The target was a phosphatidylethanolamine-binding protein from Archaea.

Target sequence: MKISINAFENGKRIPVRFTCDGDDISPEIHVSGIPEGKHYMIIMNDPDAPVGLFTHWIIYNIPASVNILHEDIDKNSITEDGFYQGKNDFGKTGYGGPCPPKGNGPHRYFFNLYVQDKRIDRDKISVAEAYNTVKNKEKTTYMGVYERL

Starting minibinder: SERERRQEELFQRVKEEMEREVREQEEDKRRYGESPAKLSKEEVERVGKIVLYRLLQQSDDLSLMPAVLKEIKEYLASQ

Modelled complex:
Amino acid sequence: MKISINAFENGKRIPVRFTCDGDDISPEIHVSGIPEGKHYMIIMNDPDAPVGLFTHWIIYNIPASVNILHEDIDKNSITEDGFYQGKNDFGKTGYGGPCPPKGNGPHRYFFNLYVQDKRIDRDKISVAEAYNTVKNKEKTTYMGVYERL
Amino acid sequence: SERERRQEELFQRVKEEMEREVREQEEDKRRYGESPAKLSKEEVERVGKIVLYRLLQQSDDLSLMPAVLKEIKEYLASQ
Repeated sequence: MKISINAFENGKRIPVRFTCDGDDISPEIHVSGIPEGKHYMIIMNDPDAPVGLFTHWIIYNIPASVNILHEDIDKNSITEDGFYQGKNDFGKTGYGGPCPPKGNGPHRYFFNLYVQDKRIDRDKISVAEAYNTVKNKEKTTYMGVYERL
Repeated sequence: SERERRQEELFQRVKEEMEREVREQEEDKRRYGESPAKLSKEEVERVGKIVLYRLLQQSDDLSLMPAVLKEIKEYLASQ
């Protein structure tokens, strides 16, 4: 399975419009190779925060047939397209973009792709619940960096 | 001092938001039959750290983080 984001190269700078310094919207995401009939989850997180792993986005119950997540996914716990979203560490639902402290240097932001065993029948899952769901699963990642001066 | 006042205000805000978020997580655990539903001290401390960082990102000033983090740890130890 694969995950990619055309707006920036893997390991390169995330454009400002996807961050707290811009429009704070999710980038367009391409996903392929999910087993037919399955669903998938993406967890975006930052391991470089001084307080430990900071979770920016949990989106899940995405059918394998969905190969493109459009830019600016709405911030509802069930999106217009029927995808589910969890709580993030900003205390909100849906996407929260990179917002590293000024002068803290670049932080790495990982978009982690997981295959779900089955649908999760609740919206707005917690950060802890999301990680518990995937704790024993392999992941595929895409990474971008962002720094505020 | 102004720094001491800002530190106390930040600590009180963290305490309030941390306690609210812990209650929400414990209610969710009970609703979905998880056991134990009550968060451990380590889990509550993590919630406090996340809330503190969230608030400091809004201010663009991390200088109070060590002092307020210490206050959070001392508060939780006294519970």

Nothing was measured in a lab: every structure and outcome here was computed.

## Variant 1: Y32Q

Y32, in the binder's first helix, rested against target R122. In this binder, Y32Q was predicted to leave binding about the same. The glutamine still lay against R122 and added a hydrogen bond to it, suggesting that the aromatic ring was dispensable. The starting design remained the incumbent, the best design so far.

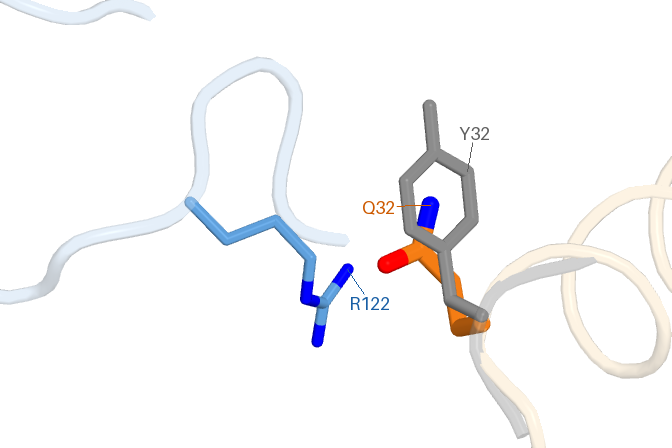
Y32Q beside target R122, with the old binder laid onto the new pose, the old side chain in gray, the new one in orange and the target residue in blue. Each close-up shows one of several predicted models, with close polar atoms joined by dashes; only those that persist from model to model count as bonds in the text.

## Variant 2: R54E

R54, in the binder's second helix, hydrogen-bonded to the backbone of target D89 and F90 and leaned on F90. R54E was predicted to be strongly unfavorable for binding, and the binder could no longer be placed reliably. Glutamate cannot donate hydrogen bonds as arginine does, and D89 probably repelled its charge.

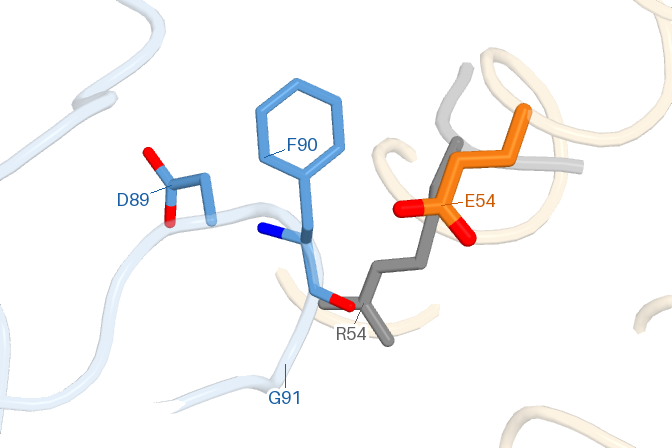
R54E with target D89, F90 and G91.

## Variant 3: Q57M

Binder Q57, also in the second helix, hydrogen-bonded to the backbone of target C99. With Q57M, predicted affinity went up. Methionine traded that bond for packing against target F54 and F90, while binder L62 reached target N104. A flexible, nonpolar side chain likely suited these aromatic neighbors better than an amide. This variant became the incumbent.

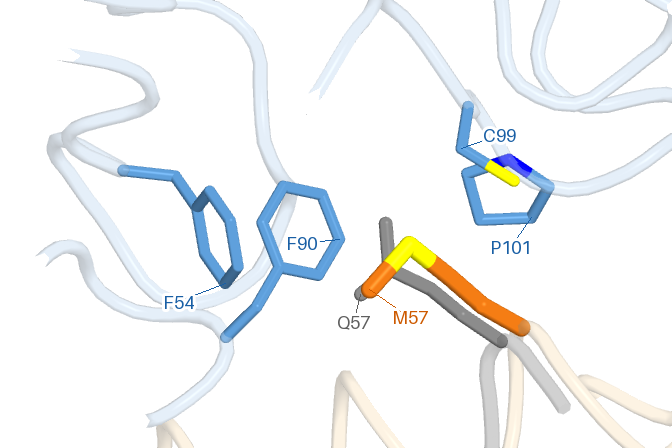
Q57M among target F54, F90, C99 and P101.

## Variant 4: Y32R

Arginine replaced binder Y32, which lay against target R122. In this binder, Y32R reduced predicted binding. The arginine formed a salt bridge with target E129, but contact with R122 disappeared, as did that between binder L62 and target N104. A positive charge near R122 may have cost more than the bridge returned.

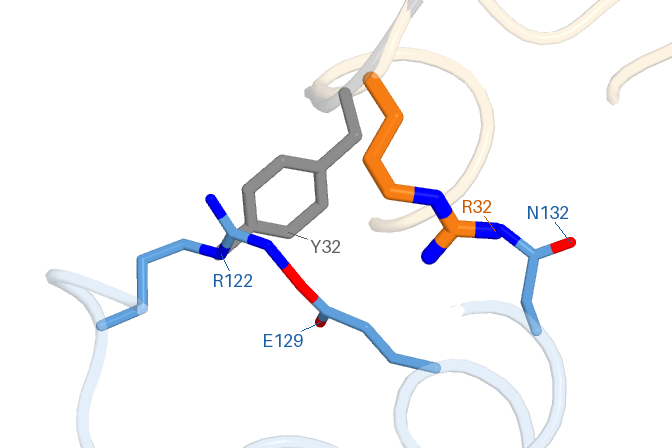
Y32R with target R122, E129 and N132, the old binder overlaid on the new pose.

## Variant 5: K29R

K29, in the binder's first helix, had no lasting contact with the target. K29R was computed to be neutral for binding. Arginine found no steady partner either, so the mutation probably just preserved a charge outside the interface.

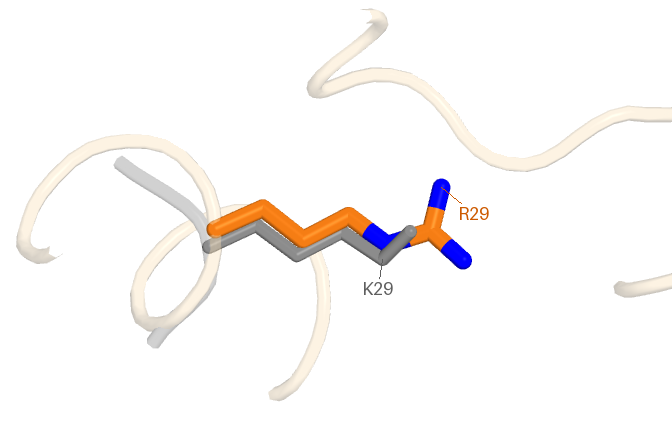
K29R, with no target residue close enough to draw.

## Variant 6: E16A

Binder E16, in the same helix, also lacked a steady target contact. Predicted affinity stayed flat with E16A, and alanine likewise engaged nothing. Elsewhere, binder D60 lost its salt bridge to target K102, hinting that this bridge contributed little.

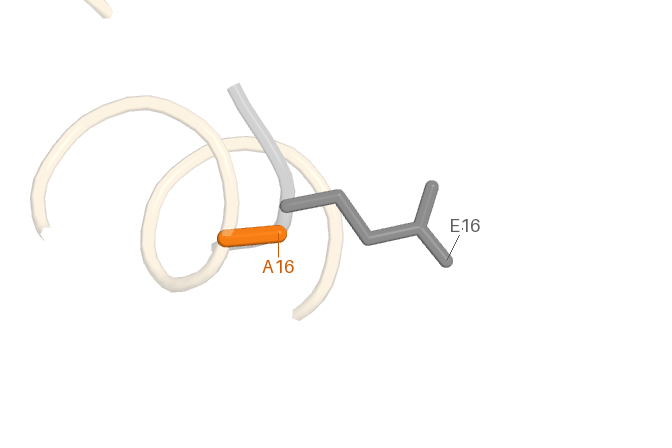
E16A, with no target residue within drawing range.

## Variant 7: M57H

Binder M57 nestled against target F54 and F90. In this binder, M57H was predicted to weaken binding. Histidine hydrogen-bonded to the backbone of target C99 and touched C99 and P101, but left the phenylalanines. As with the original glutamine, a polar bond seemed a poor substitute for methionine's packing.

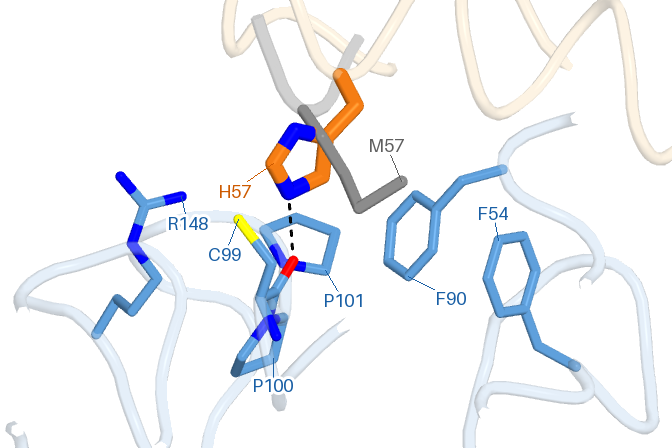
M57H among target F54, F90, C99, P100, P101 and R148.

## Variant 8: R54E

R54E was tried again, now alongside M57, replacing the binder arginine that held the backbone of target D89 and F90. The mutation was computed to be highly unfavorable for binding. Again no dependable pose emerged, so the methionine apparently could not offset the charge reversal.

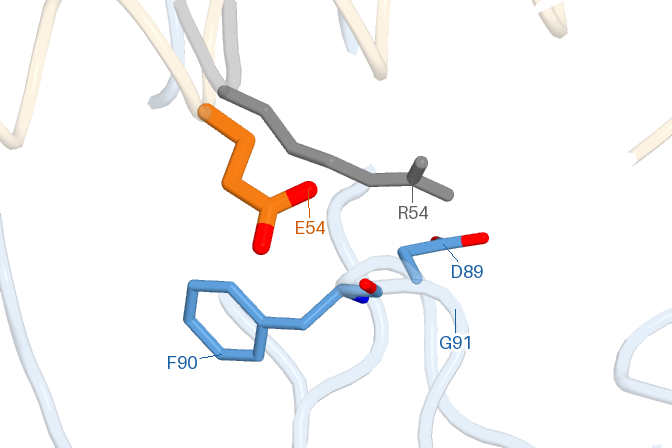
R54E beside target D89, F90 and G91.

## Variant 9: M57F

M57F put an aromatic ring where the binder's methionine met target F54 and F90. Predicted affinity went down. Phenylalanine kept those partners and added target C99, so the contacts alone did not explain the loss. Its rigid ring may have fitted less comfortably than a flexible chain.

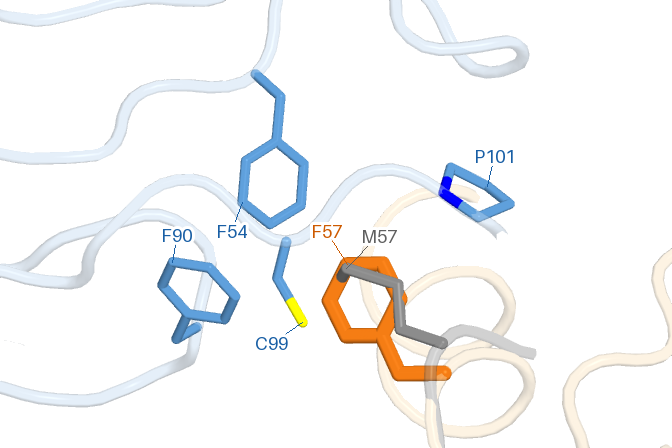
M57F with target F54, F90, C99 and P101.

## Variant 10: R54Q

Binder R54 bonded to the backbone of target D89 and F90 and lay along F90. In this binder, R54Q sharply reduced predicted binding. Glutamine retained only the bond to D89, and binder M57 lost its packing against target F54 and F90. Since a neutral replacement also fared badly, arginine's reach and positive charge probably mattered in themselves.

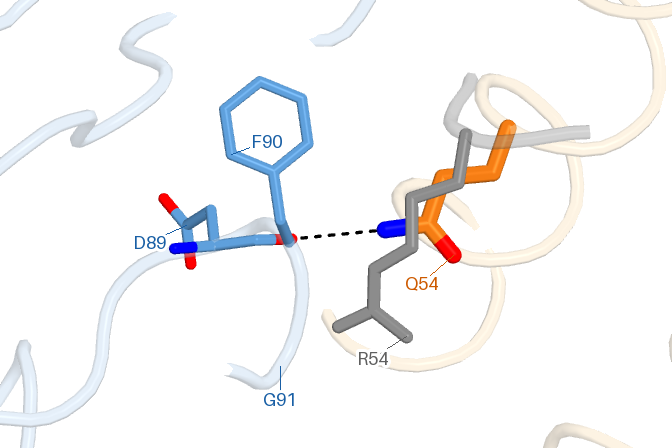
R54Q with target D89, F90 and G91.

## Variant 11: L62P

L62, in the binder's third helix, sat against target P101 and N104. L62P was predicted to be neutral for binding. Proline only grazed target P101 and K102, while the backbone of binder M57 gained a hydrogen bond to target R148. Either leucine's packing mattered little or the new bond compensated. The incumbent still carried Q57M alone.

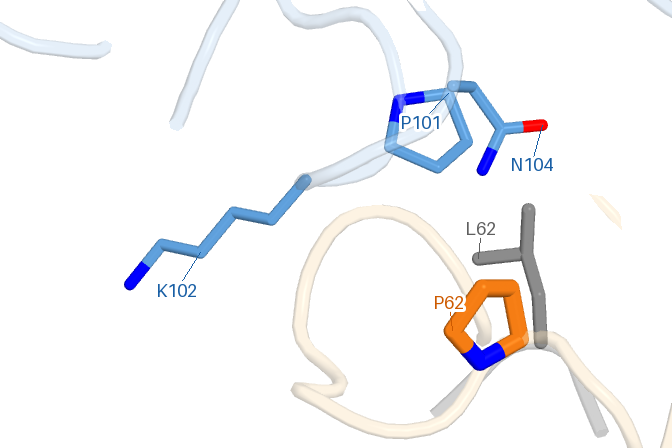
L62P near target P101, K102 and N104.

## Variant 12: D60W

D60, in a binder loop, touched target K102 and formed salt bridges with K102 and R148. Predicted affinity rose with D60W. Tryptophan itself made no steady target contact, but binder Y53 gained a hydrogen bond to target H107, binder L56 met target P101, and the backbone of binder M57 bonded to target R148. The benefit therefore seemed indirect, perhaps from the second helix seating better. This variant became the incumbent.

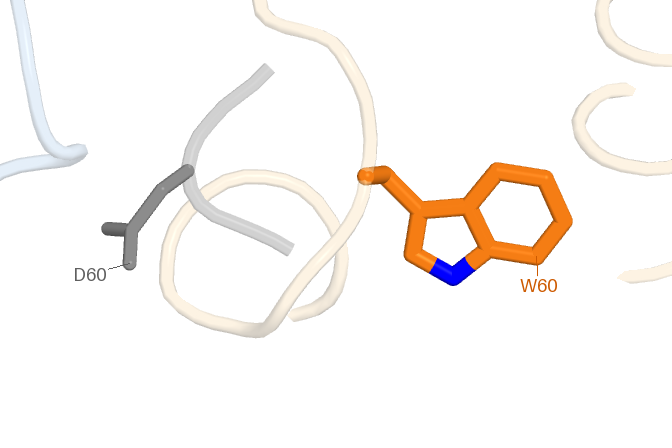
D60W, with the old binder overlaid on the new pose and no target residue near enough to draw.

## Variant 13: L56Y

L56, in the binder's second helix, now rested on target P101. In this binder, L56Y was predicted to reduce binding greatly. Tyrosine still touched P101, but the bond between binder Y53 and target H107 vanished. The larger side chain may have nudged the helix out of position.

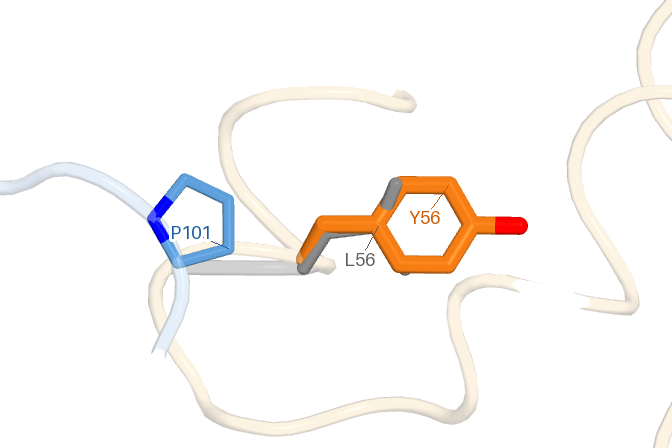
L56Y beside target P101.

## Variant 14: L62Y

Binder L62 contacted target P101 and N104. L62Y was unfavorable for predicted binding. Tyrosine kept those partners, reached target P50 and hydrogen-bonded to N104, yet binder L56 came away from target P101. Since the smaller proline had been tolerated, excess bulk was a plausible cause.

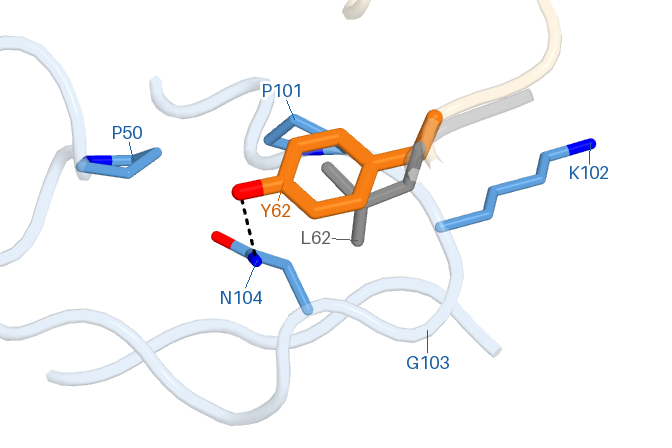
L62Y with target P50, P101, K102, G103 and N104.

## Variant 15: M57H

With W60 present, binder M57 touched target F54, F90 and C99, and its backbone bonded to target R148. Predicted affinity fell steeply with M57H. Histidine contacted only target C99 and P101. Binder Y53, L56 and L62 lost their links to target H107, P101 and N104, respectively, suggesting that methionine helped seat its neighbors.

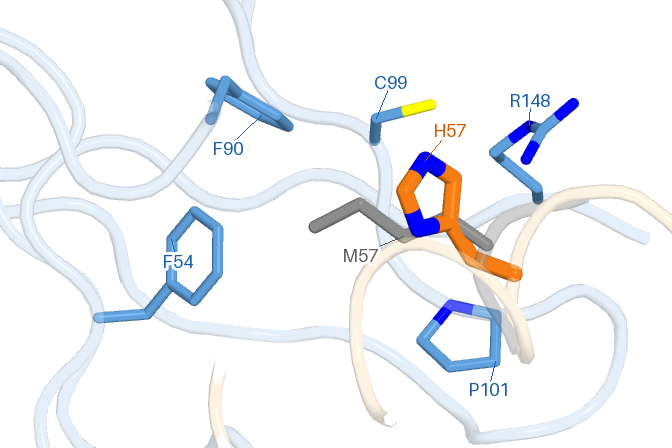
M57H among target F54, F90, C99, P101 and R148.

## Variant 16: M65L

M65, in the binder's third helix, lay against target P50. In this binder, M65L did not appreciably alter predicted binding. Leucine made the same contact, so either nonpolar side chain appeared adequate. The incumbent kept methionine.

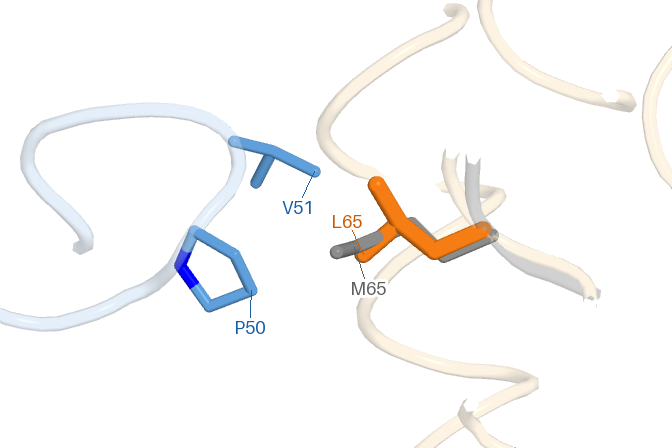
M65L near target P50 and V51.

## Variant 17: Y32D

Binder Y32 still leaned on target R122. Y32D was computed to be neutral for binding. Aspartate held no steady target contact, which suggested that the packing against R122 was expendable. The mutation was not carried forward.

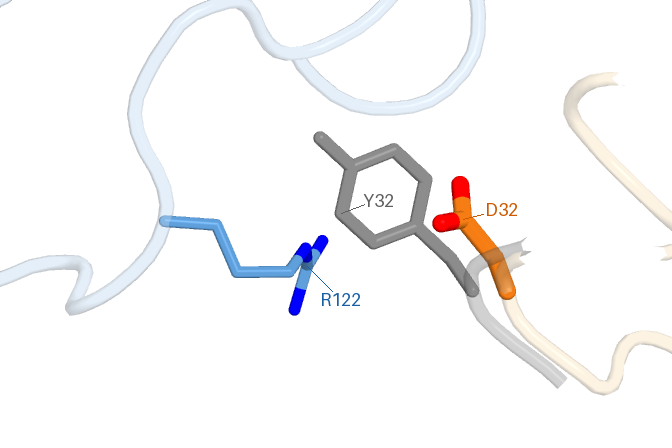
Y32D with target R122.

## Variant 18: M57F

M57F returned alongside W60, replacing the binder methionine that met target F54, F90 and C99 and bonded through its backbone to target R148. Predicted affinity dropped sharply. Phenylalanine preserved the packing partners but lost the R148 bond, while binder Y53 and L56 lost their links to target H107 and P101. The ring again seemed to have suitable chemistry but an awkward shape.

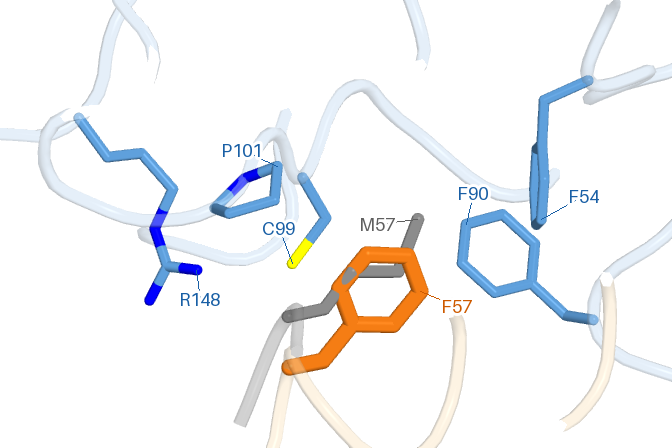
M57F among target F54, F90, C99, P101 and R148.

## The final design

The best design carried Q57M/D60W and was predicted to bind far better than the start, with a confidently modelled interface.

Final sequence: SERERRQEELFQRVKEEMEREVREQEEDKRRYGESPAKLSKEEVERVGKIVLYRLLMQSWDLSLMPAVLKEIKEYLASQ

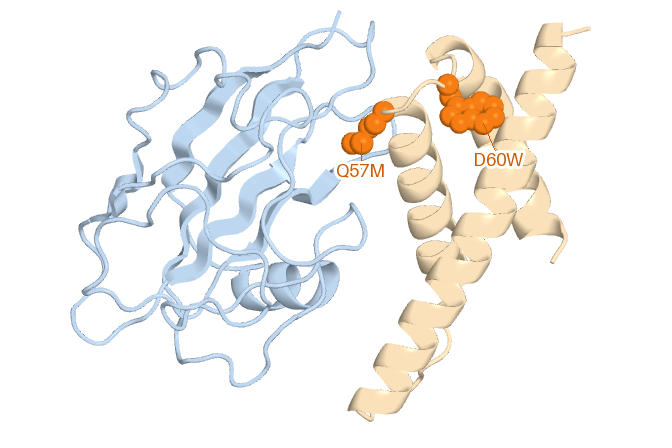
The final complex, with the target pale blue, the binder pale orange and the side chains changed by Q57M/D60W as orange spheres.

## What the target wanted

The predictions favored an interface carried by the binder's second helix. Position 54 called for arginine, bonding to the backbone of target D89 and lying against F90. Position 57 did best with flexible, nonpolar methionine against target F54, F90 and C99, and position 56 preferred leucine to tyrosine against target P101.

On that helix, binder Y53 covered target A49, P50, V51, F54 and P101 and bonded to H107. Binder R46 engaged target L53 and D89, binder K49 met target V51, and binder I50 touched target F54 and D89. These binder residues were never mutated, so their preferences remained untested.

At binder position 60, the predictions favored tryptophan over aspartate despite the lost salt bridges. The binder's periphery was more forgiving, accepting glutamine or aspartate at 32, proline at 62 and leucine at 65. They argued against glutamate or glutamine at 54, polar or ring-shaped side chains at 57, bulky tyrosine at 56 or 62, and arginine at 32.